Researcher: The target is a bacterial 4-oxalocrotonate tautomerase domain-containing protein: MIEFYCTVQEGCIPDSVRGSLEEAITQCCFSALGEDQGPVDIGWSEIPEGFGFRGGRPSTTSIVRGRIPDGCDTETRTKLLMSLGDEWCRITGAGKDEVLVAARDWSYKG

The starting nanobody, numbered sequentially along its chain, is: EVQLVESGGGVVQPGGSLRLSCVASRILSSLKFMAWYRQTPGNQRDWLATINSNGITWYADSVKGRFTVSRDNAKNTVYLQMNSLRPEDTALYYCRDDIGGYWGQGTLVTVSS

Co-folded model of the target and the binder:
Amino acid sequence: MIEFYCTVQEGCIPDSVRGSLEEAITQCCFSALGEDQGPVDIGWSEIPEGFGFRGGRPSTTSIVRGRIPDGCDTETRTKLLMSLGDEWCRITGAGKDEVLVAARDWSYKG
Amino acid sequence: EVQLVESGGGVVQPGGSLRLSCVASRILSSLKFMAWYRQTPGNQRDWLATINSNGITWYADSVKGRFTVSRDNAKNTVYLQMNSLRPEDTALYYCRDDIGGYWGQGTLVTVSS
Repeated sequence: MIEFYCTVQEGCIPDSVRGSLEEAITQCCFSALGEDQGPVDIGWSEIPEGFGFRGGRPSTTSIVRGRIPDGCDTETRTKLLMSLGDEWCRITGAGKDEVLVAARDWSYKG
Repeated sequence: EVQLVESGGGVVQPGGSLRLSCVASRILSSLKFMAWYRQTPGNQRDWLATINSNGITWYADSVKGRFTVSRDNAKNTVYLQMNSLRPEDTALYYCRDDIGGYWGQGTLVTVSS
């Protein structure tokens, strides 16, 4: 089982685009981890205008956080995360410094 | 703030084609998502198509294969090519800067025999 949670700035990701982002996350997971790891569940939340800051200014950064099966080595995790970031930027038009991608092991409790 | 001006609407027979234009008052390449919507009387505006600053497009199922959105950044213009038009495509058509939330005034398309 694979989980991703996307926290985005309110109004910055149109509803019409979200399906493409979910498909891209799923395909990146299948390519890096294999389809046999089960479905990819994707959740969303929005940060209202004025509720988030980065570098001393209102944030334009999206946070894409995942939980992936235990035992993923560093090379595979890097491939997954780099491809997620690239696809996010391609689909949203965001700059590379406007998305944070991360994935933790499923059993990690931190 | 961005100002958006739609044009190209008119009366066309079923099966016909029209191309709508939307001219933006700001540099179009800085507008990450431009979209087309339409509205019939008494209804909410329905999303039709979106184009991002990288030229990637999305379509509602109701128009996929018949409508094509494109952009010309040099002219600050977004287009909607509408082919195989049907009577149910009759509506007021709007372009929108989806991030900024700014709408044009709309252009009327009527499809009738």

All structures and binding outcomes here are computed predictions, not measurements.

How do F33L and N52K together change affinity?

Modeller: They probably lower it sharply. The binder's F33, in CDR1, rests against the target's P14, V17 and T92, while its N52, in CDR2, hydrogen-bonds to the backbone of target R90 and I91. Leucine lacks the broad ring and lysine the amide, so either could explain why the mutant has no reliable placement.

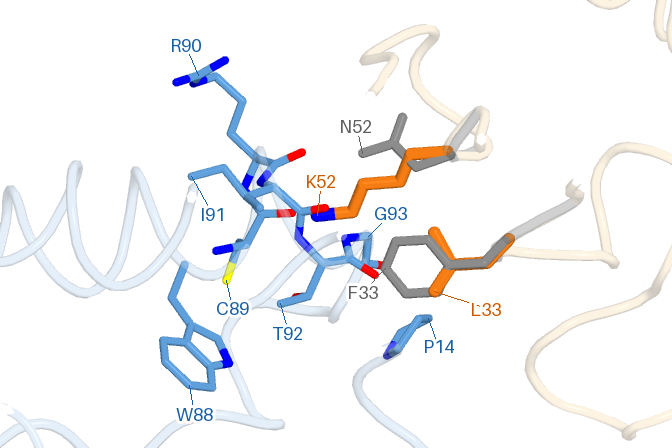
F33L and N52K overlaid on the parent's pose near target P14 and R90 to G93, with old side chains gray, new ones orange and target residues blue. In every panel, a dashed line is a polar contact in that particular model; the text goes by what most predictions agree on, which may be fewer bonds.

Researcher: Do F33T and N54G make it a weaker binder?

Modeller: Yes, predicted weaker. N54, also in CDR2, hydrogen-bonds to the target's R90 backbone. Glycine removes that side chain, threonine offers much less nonpolar surface than F33, and the docking becomes uncertain.

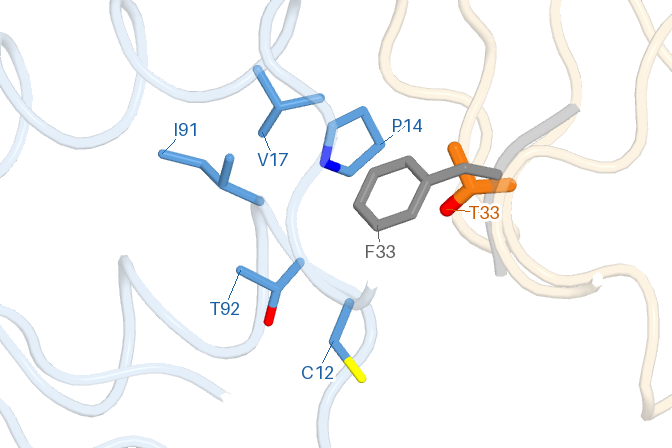
F33T overlaid on the parent's pose, with target P14, V17 and T92.

Researcher: Is N54L with W58F an upgrade over the parent?

Modeller: No, a predicted downgrade. CDR2's W58 lies against target V17, S20 and I91 and hydrogen-bonds to S20. The new position on the target is unclear, but neither replacement side chain can form the original's hydrogen bond.

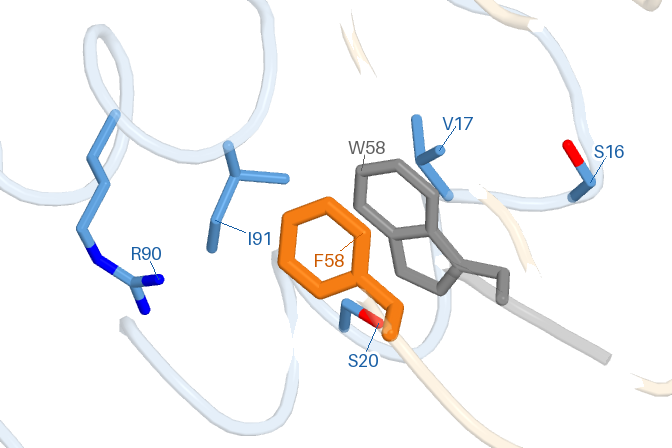
W58F beside target V17, S20 and I91.

Researcher: What is your best estimate for N52S with S53H?

Modeller: Binding weakens greatly by this estimate, and no dependable pose emerges. Serine may be too short to reach the backbone that N52 holds. Histidine also adds bulk where CDR2's S53 only grazes target G93.

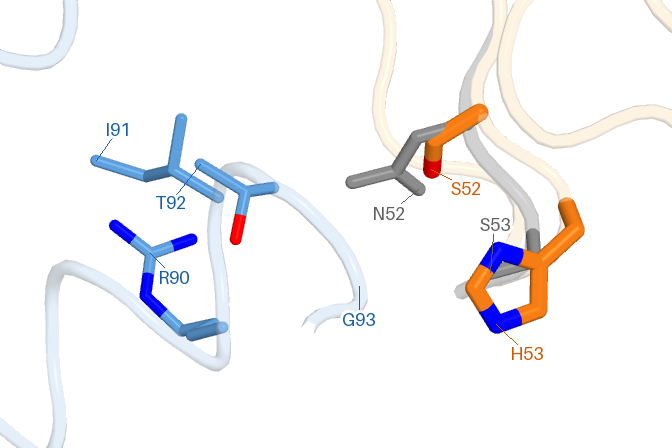
N52S and S53H near target R90 to G93.

Researcher: Consider N52M alone. Does it raise, lower or preserve binding?

Modeller: It lowers predicted binding and leaves the docking unresolved. Methionine cannot replace the amide's hydrogen bonds to target R90 and I91. As a lone substitution, it gives direct evidence that N52 matters, probably through those bonds.

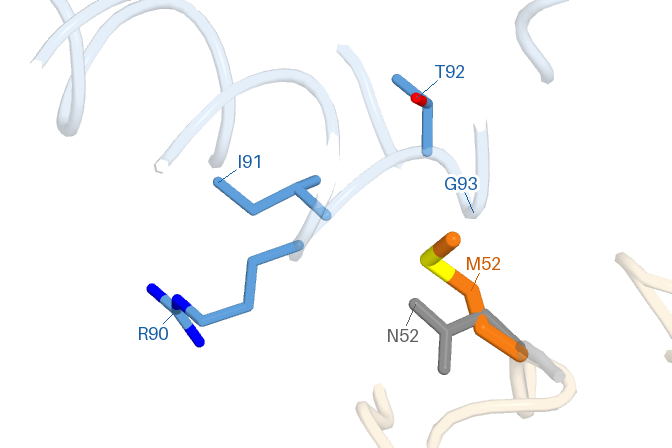
N52M overlaid on the parent's pose, with target R90 and I91.

Researcher: Is binding impaired by F33I with W58I?

Modeller: Yes, it is predicted to be impaired, with no clear placement. Both positions stay hydrophobic, but isoleucine probably cannot cover the patch around target V17 as the rings do, and it cannot hydrogen-bond to S20.

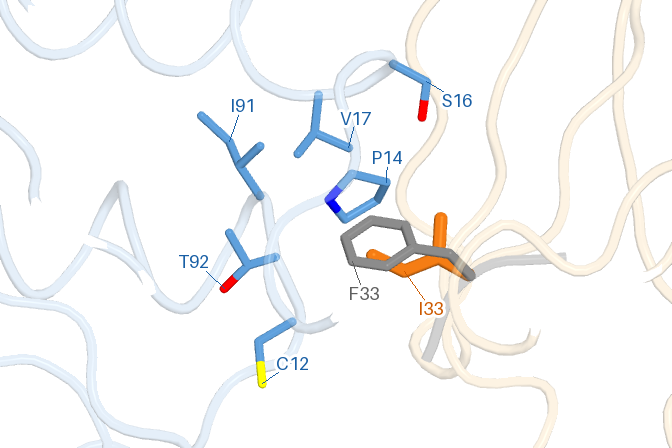
F33I beside target P14, V17 and T92.

Researcher: How does N54F change affinity?

Modeller: It probably lowers it. The mutant's pose is uncertain, but a phenyl ring cannot make N54's hydrogen bond to the target's R90 backbone. This suggests that the small polar amide is useful in its own right.

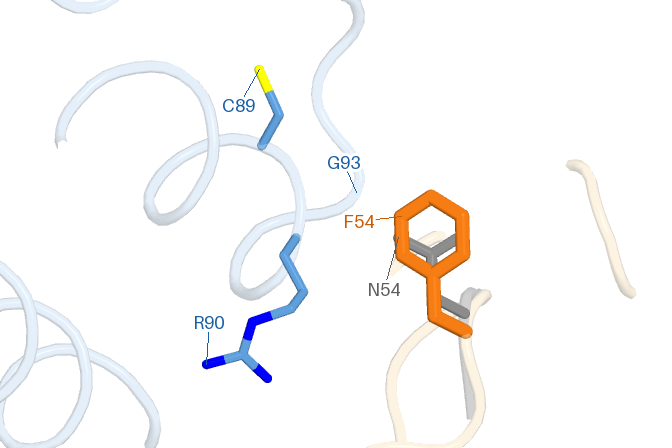
N54F near target C89, R90 and G93.

Researcher: Do K32R and N54S weaken the binder?

Modeller: Yes, in the prediction, which gives no trustworthy pose. CDR1's K32 contacts target G93 and forms a salt bridge with target E98. Arginine keeps the charge with a different shape, while serine shortens the reach toward R90. Their effects cannot be separated.

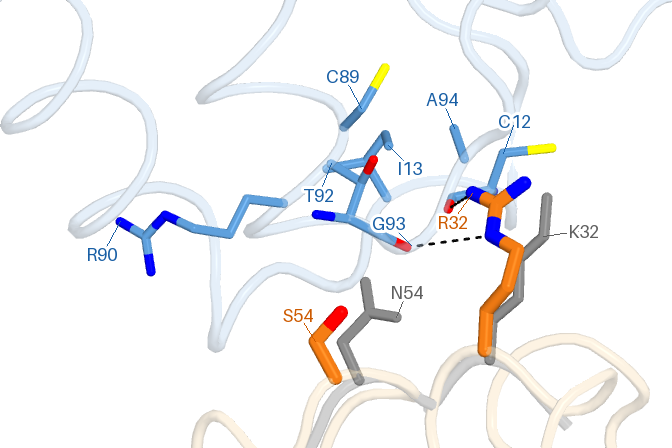
K32R and N54S near target R90, G93 and A94.

Researcher: Is N54D with I56A an upgrade?

Modeller: No, a computed downgrade, again without a settled pose. Aspartate resembles asparagine but cannot donate a hydrogen bond to a backbone carbonyl, which may be N54's role. Alanine removes most of the side chain that CDR2's I56 lays against target R90.

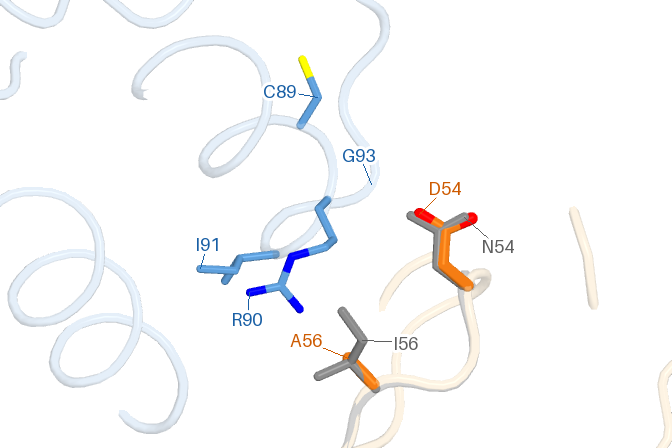
N54D and I56A overlaid on the parent's pose, with target R90 and I91.

Researcher: Would you estimate that S53V strengthens, weakens or preserves binding?

Modeller: It strengthens it, by this estimate, and the mutant becomes the parent. Valine only brushes target G93, as serine does, so the contacts do not explain the gain. Its branched side chain might steady the loop between N52 and N54.

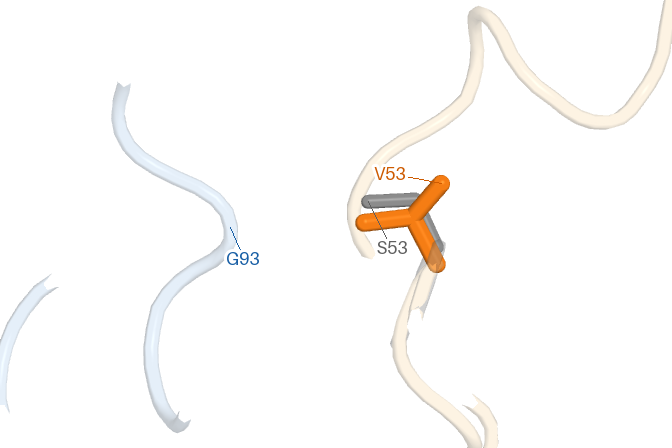
S53V beside target G93.

Researcher: Consider L31I with T50I. Which way does binding move?

Modeller: Predicted binding rises, and both carry forward. Neither residue at CDR1 position 31 makes a lasting target contact. CDR2's T50 hydrogen-bonds to target S16 in the starting design but hardly reaches it in the V53 parent. I50 instead presses against P14, a nonpolar ring well suited to isoleucine. That is a plausible source of the gain, though L31I may contribute.

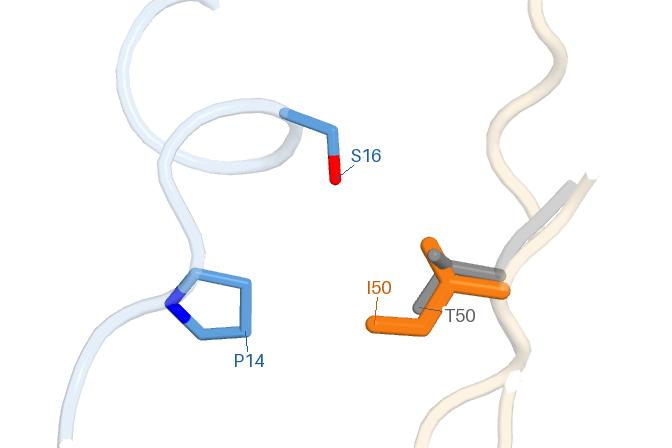
T50I with target P14 and S16.

Researcher: Is binding impaired by V53Q with D98M?

Modeller: Yes, severely in the prediction. Q53 sits more firmly against target G93 than valine does. In the binder's CDR3, D98 only skims target G11 and P14, whereas M98 settles onto P14. However, I50 loses its own hold on P14, so the added contacts may come at the expense of a better arrangement.

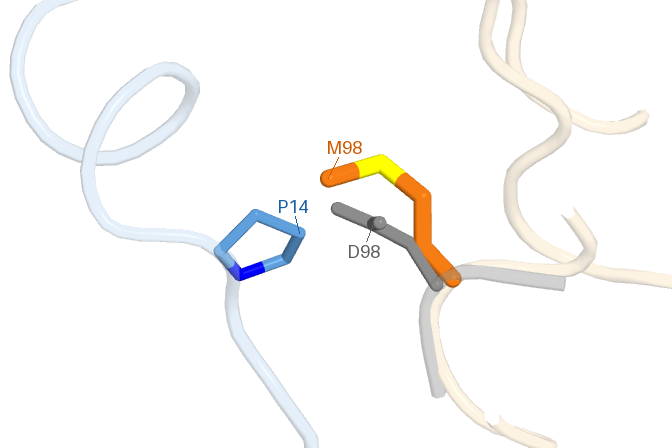
D98M beside target P14.

Researcher: How do F33A and I50Y change affinity?

Modeller: They probably reduce it greatly, and the docking is indeterminate. Both original residues lean on target P14. Alanine would leave a gap there, while tyrosine may be too large for isoleucine's space.

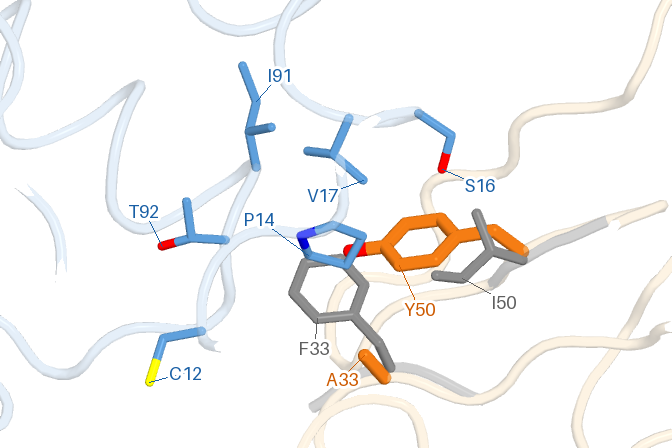
F33A and I50Y overlaid on the parent's pose, with target P14, S16 and V17.

Researcher: Do F33Y and W58Y make a weaker binder?

Modeller: Yes, predicted far weaker, with no convincing pose. Keeping both positions aromatic is not enough. Y33 may push a hydroxyl into the snug contact with target P14, V17 and T92, and Y58 may miss tryptophan's bond to S20.

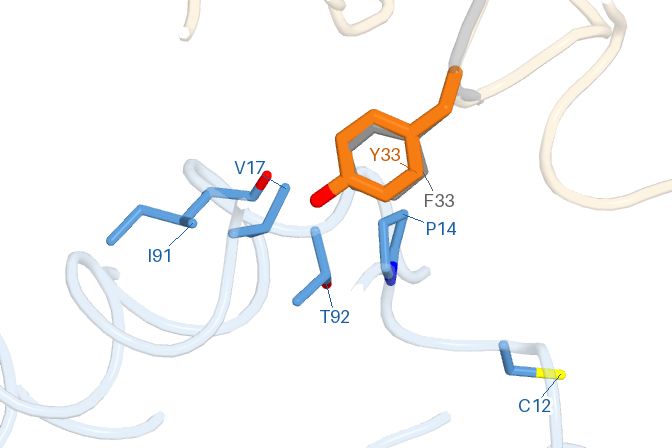
F33Y overlaid on the parent's pose, with target P14, V17 and T92.

Researcher: Is N54S with I99S an upgrade?

Modeller: No, a predicted downgrade. S54 makes no stable target contact, so the bond to R90 is gone. CDR3's I99 nestles against target C12 and P14 in this parent, whereas S99 merely grazes G11. Both serines seem too small for their roles.

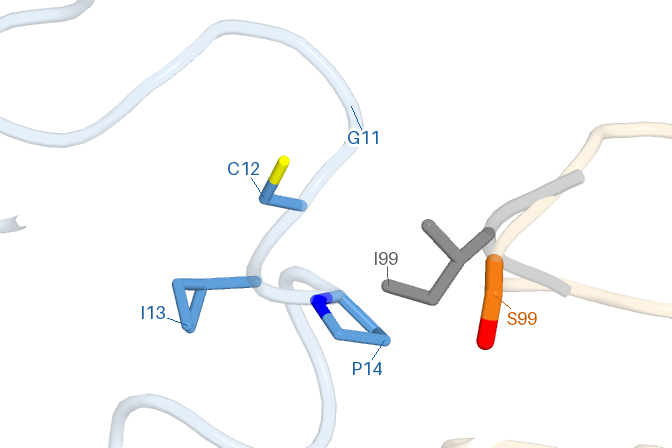
I99S near target G11, C12 and P14.

Researcher: What is your estimate for W58T with D98L?

Modeller: Binding weakens markedly by this estimate, and the mutant cannot be placed reliably. Threonine is unlikely to span target V17, S20 and I91 as W58 does. Leucine also removes the binder's negative charge near P14, as D98M does, so either could contribute.

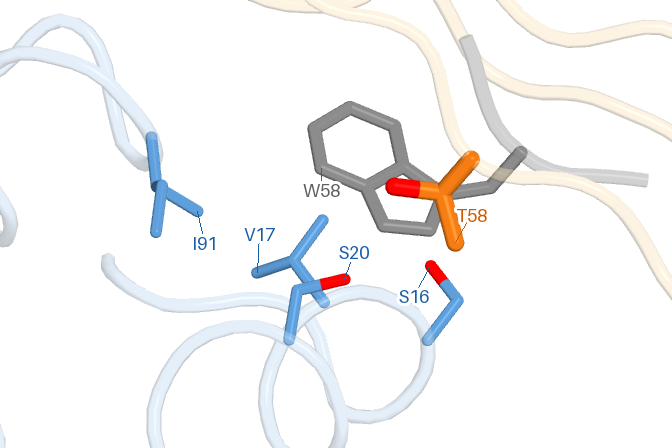
W58T with target V17, S20 and I91.

Researcher: Consider N54Y with I56D. Do they raise, lower or preserve binding?

Modeller: They lower predicted binding steeply, leaving the pose in doubt. Aspartate might seem a good partner for target R90, but it gives up I56's nonpolar packing there. Tyrosine meanwhile replaces the amide that bonds to R90's backbone.

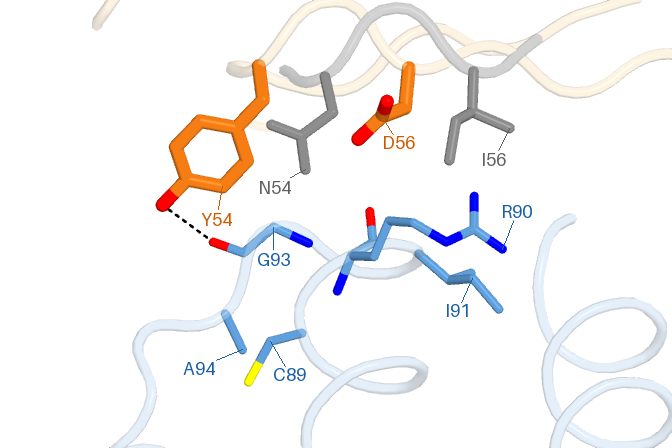
N54Y and I56D near target C89, R90 and I91.

Researcher: Is binding impaired by I56L with D98E?

Modeller: Not at all; it is predicted to improve, giving a new parent. L56 keeps the contact with target R90 and extends it to I91. The binder's E98 reaches far enough to rest on P14, which aspartate only skims, and retains the negative charge. Both preserve their chemistry while apparently fitting better, though neither can be credited alone.

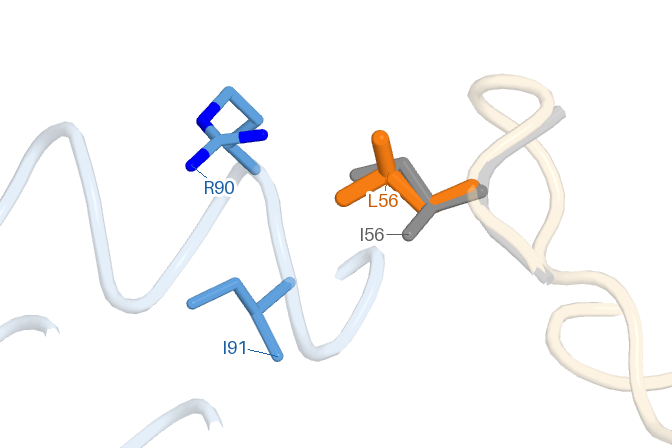
I56L beside target R90 and I91.

Researcher: How does G55D change affinity?

Modeller: It probably leaves it about the same, so the parent keeps G55. Neither glycine nor aspartate at this CDR2 position engages the target consistently, which fits the lack of effect.

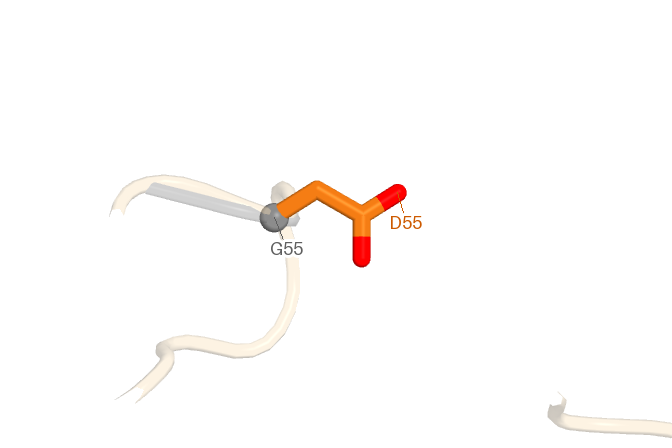
G55D, with no target residue close enough to be drawn.

Researcher: Which design is best overall?

Modeller: The one carrying L31I, T50I, S53V, I56L and D98E. It is predicted to bind far better than the start, with a confidently modelled interface. Its sequence is: EVQLVESGGGVVQPGGSLRLSCVASRILSSIKFMAWYRQTPGNQRDWLAIINVNGLTWYADSVKGRFTVSRDNAKNTVYLQMNSLRPEDTALYYCRDEIGGYWGQGTLVTVSS

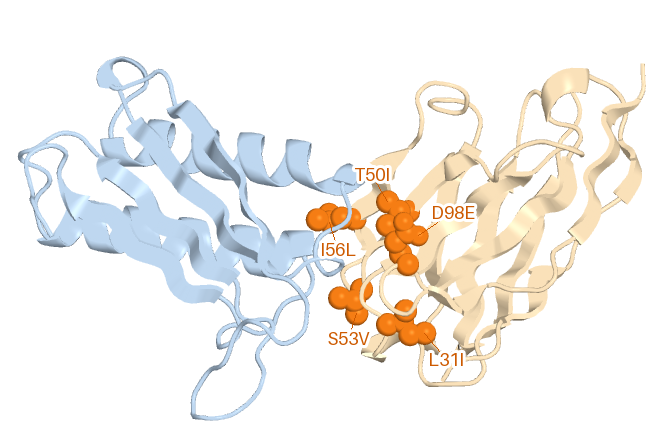
The final complex, with the target pale blue, the binder pale orange and side chains that differ from the start as orange spheres.

Researcher: What does this target want from a binder?

Modeller: The predictions favor short amides at binder positions 52 and 54, hydrogen-bonding to the helical backbone at target R90 and I91. They also favor keeping F33 against P14, V17 and T92, and W58 against V17, S20 and I91, although those rings are only ever changed alongside other residues. K32 supplies a salt bridge to target E98, and framework W47 rests on S16.

Around that core, the predictions favor modest adjustments of shape: I50 and the binder's E98 against target P14, I99 against C12, L56 against R90 and I91, and a compact valine at 53.

They argue against replacing the amides, and against combinations that shrink or swap the rings, put bulky polar residues at 50 or 53, shorten 56 or 99, or make binder position 98 hydrophobic. An added contact is not enough in itself, especially if another is lost along with it.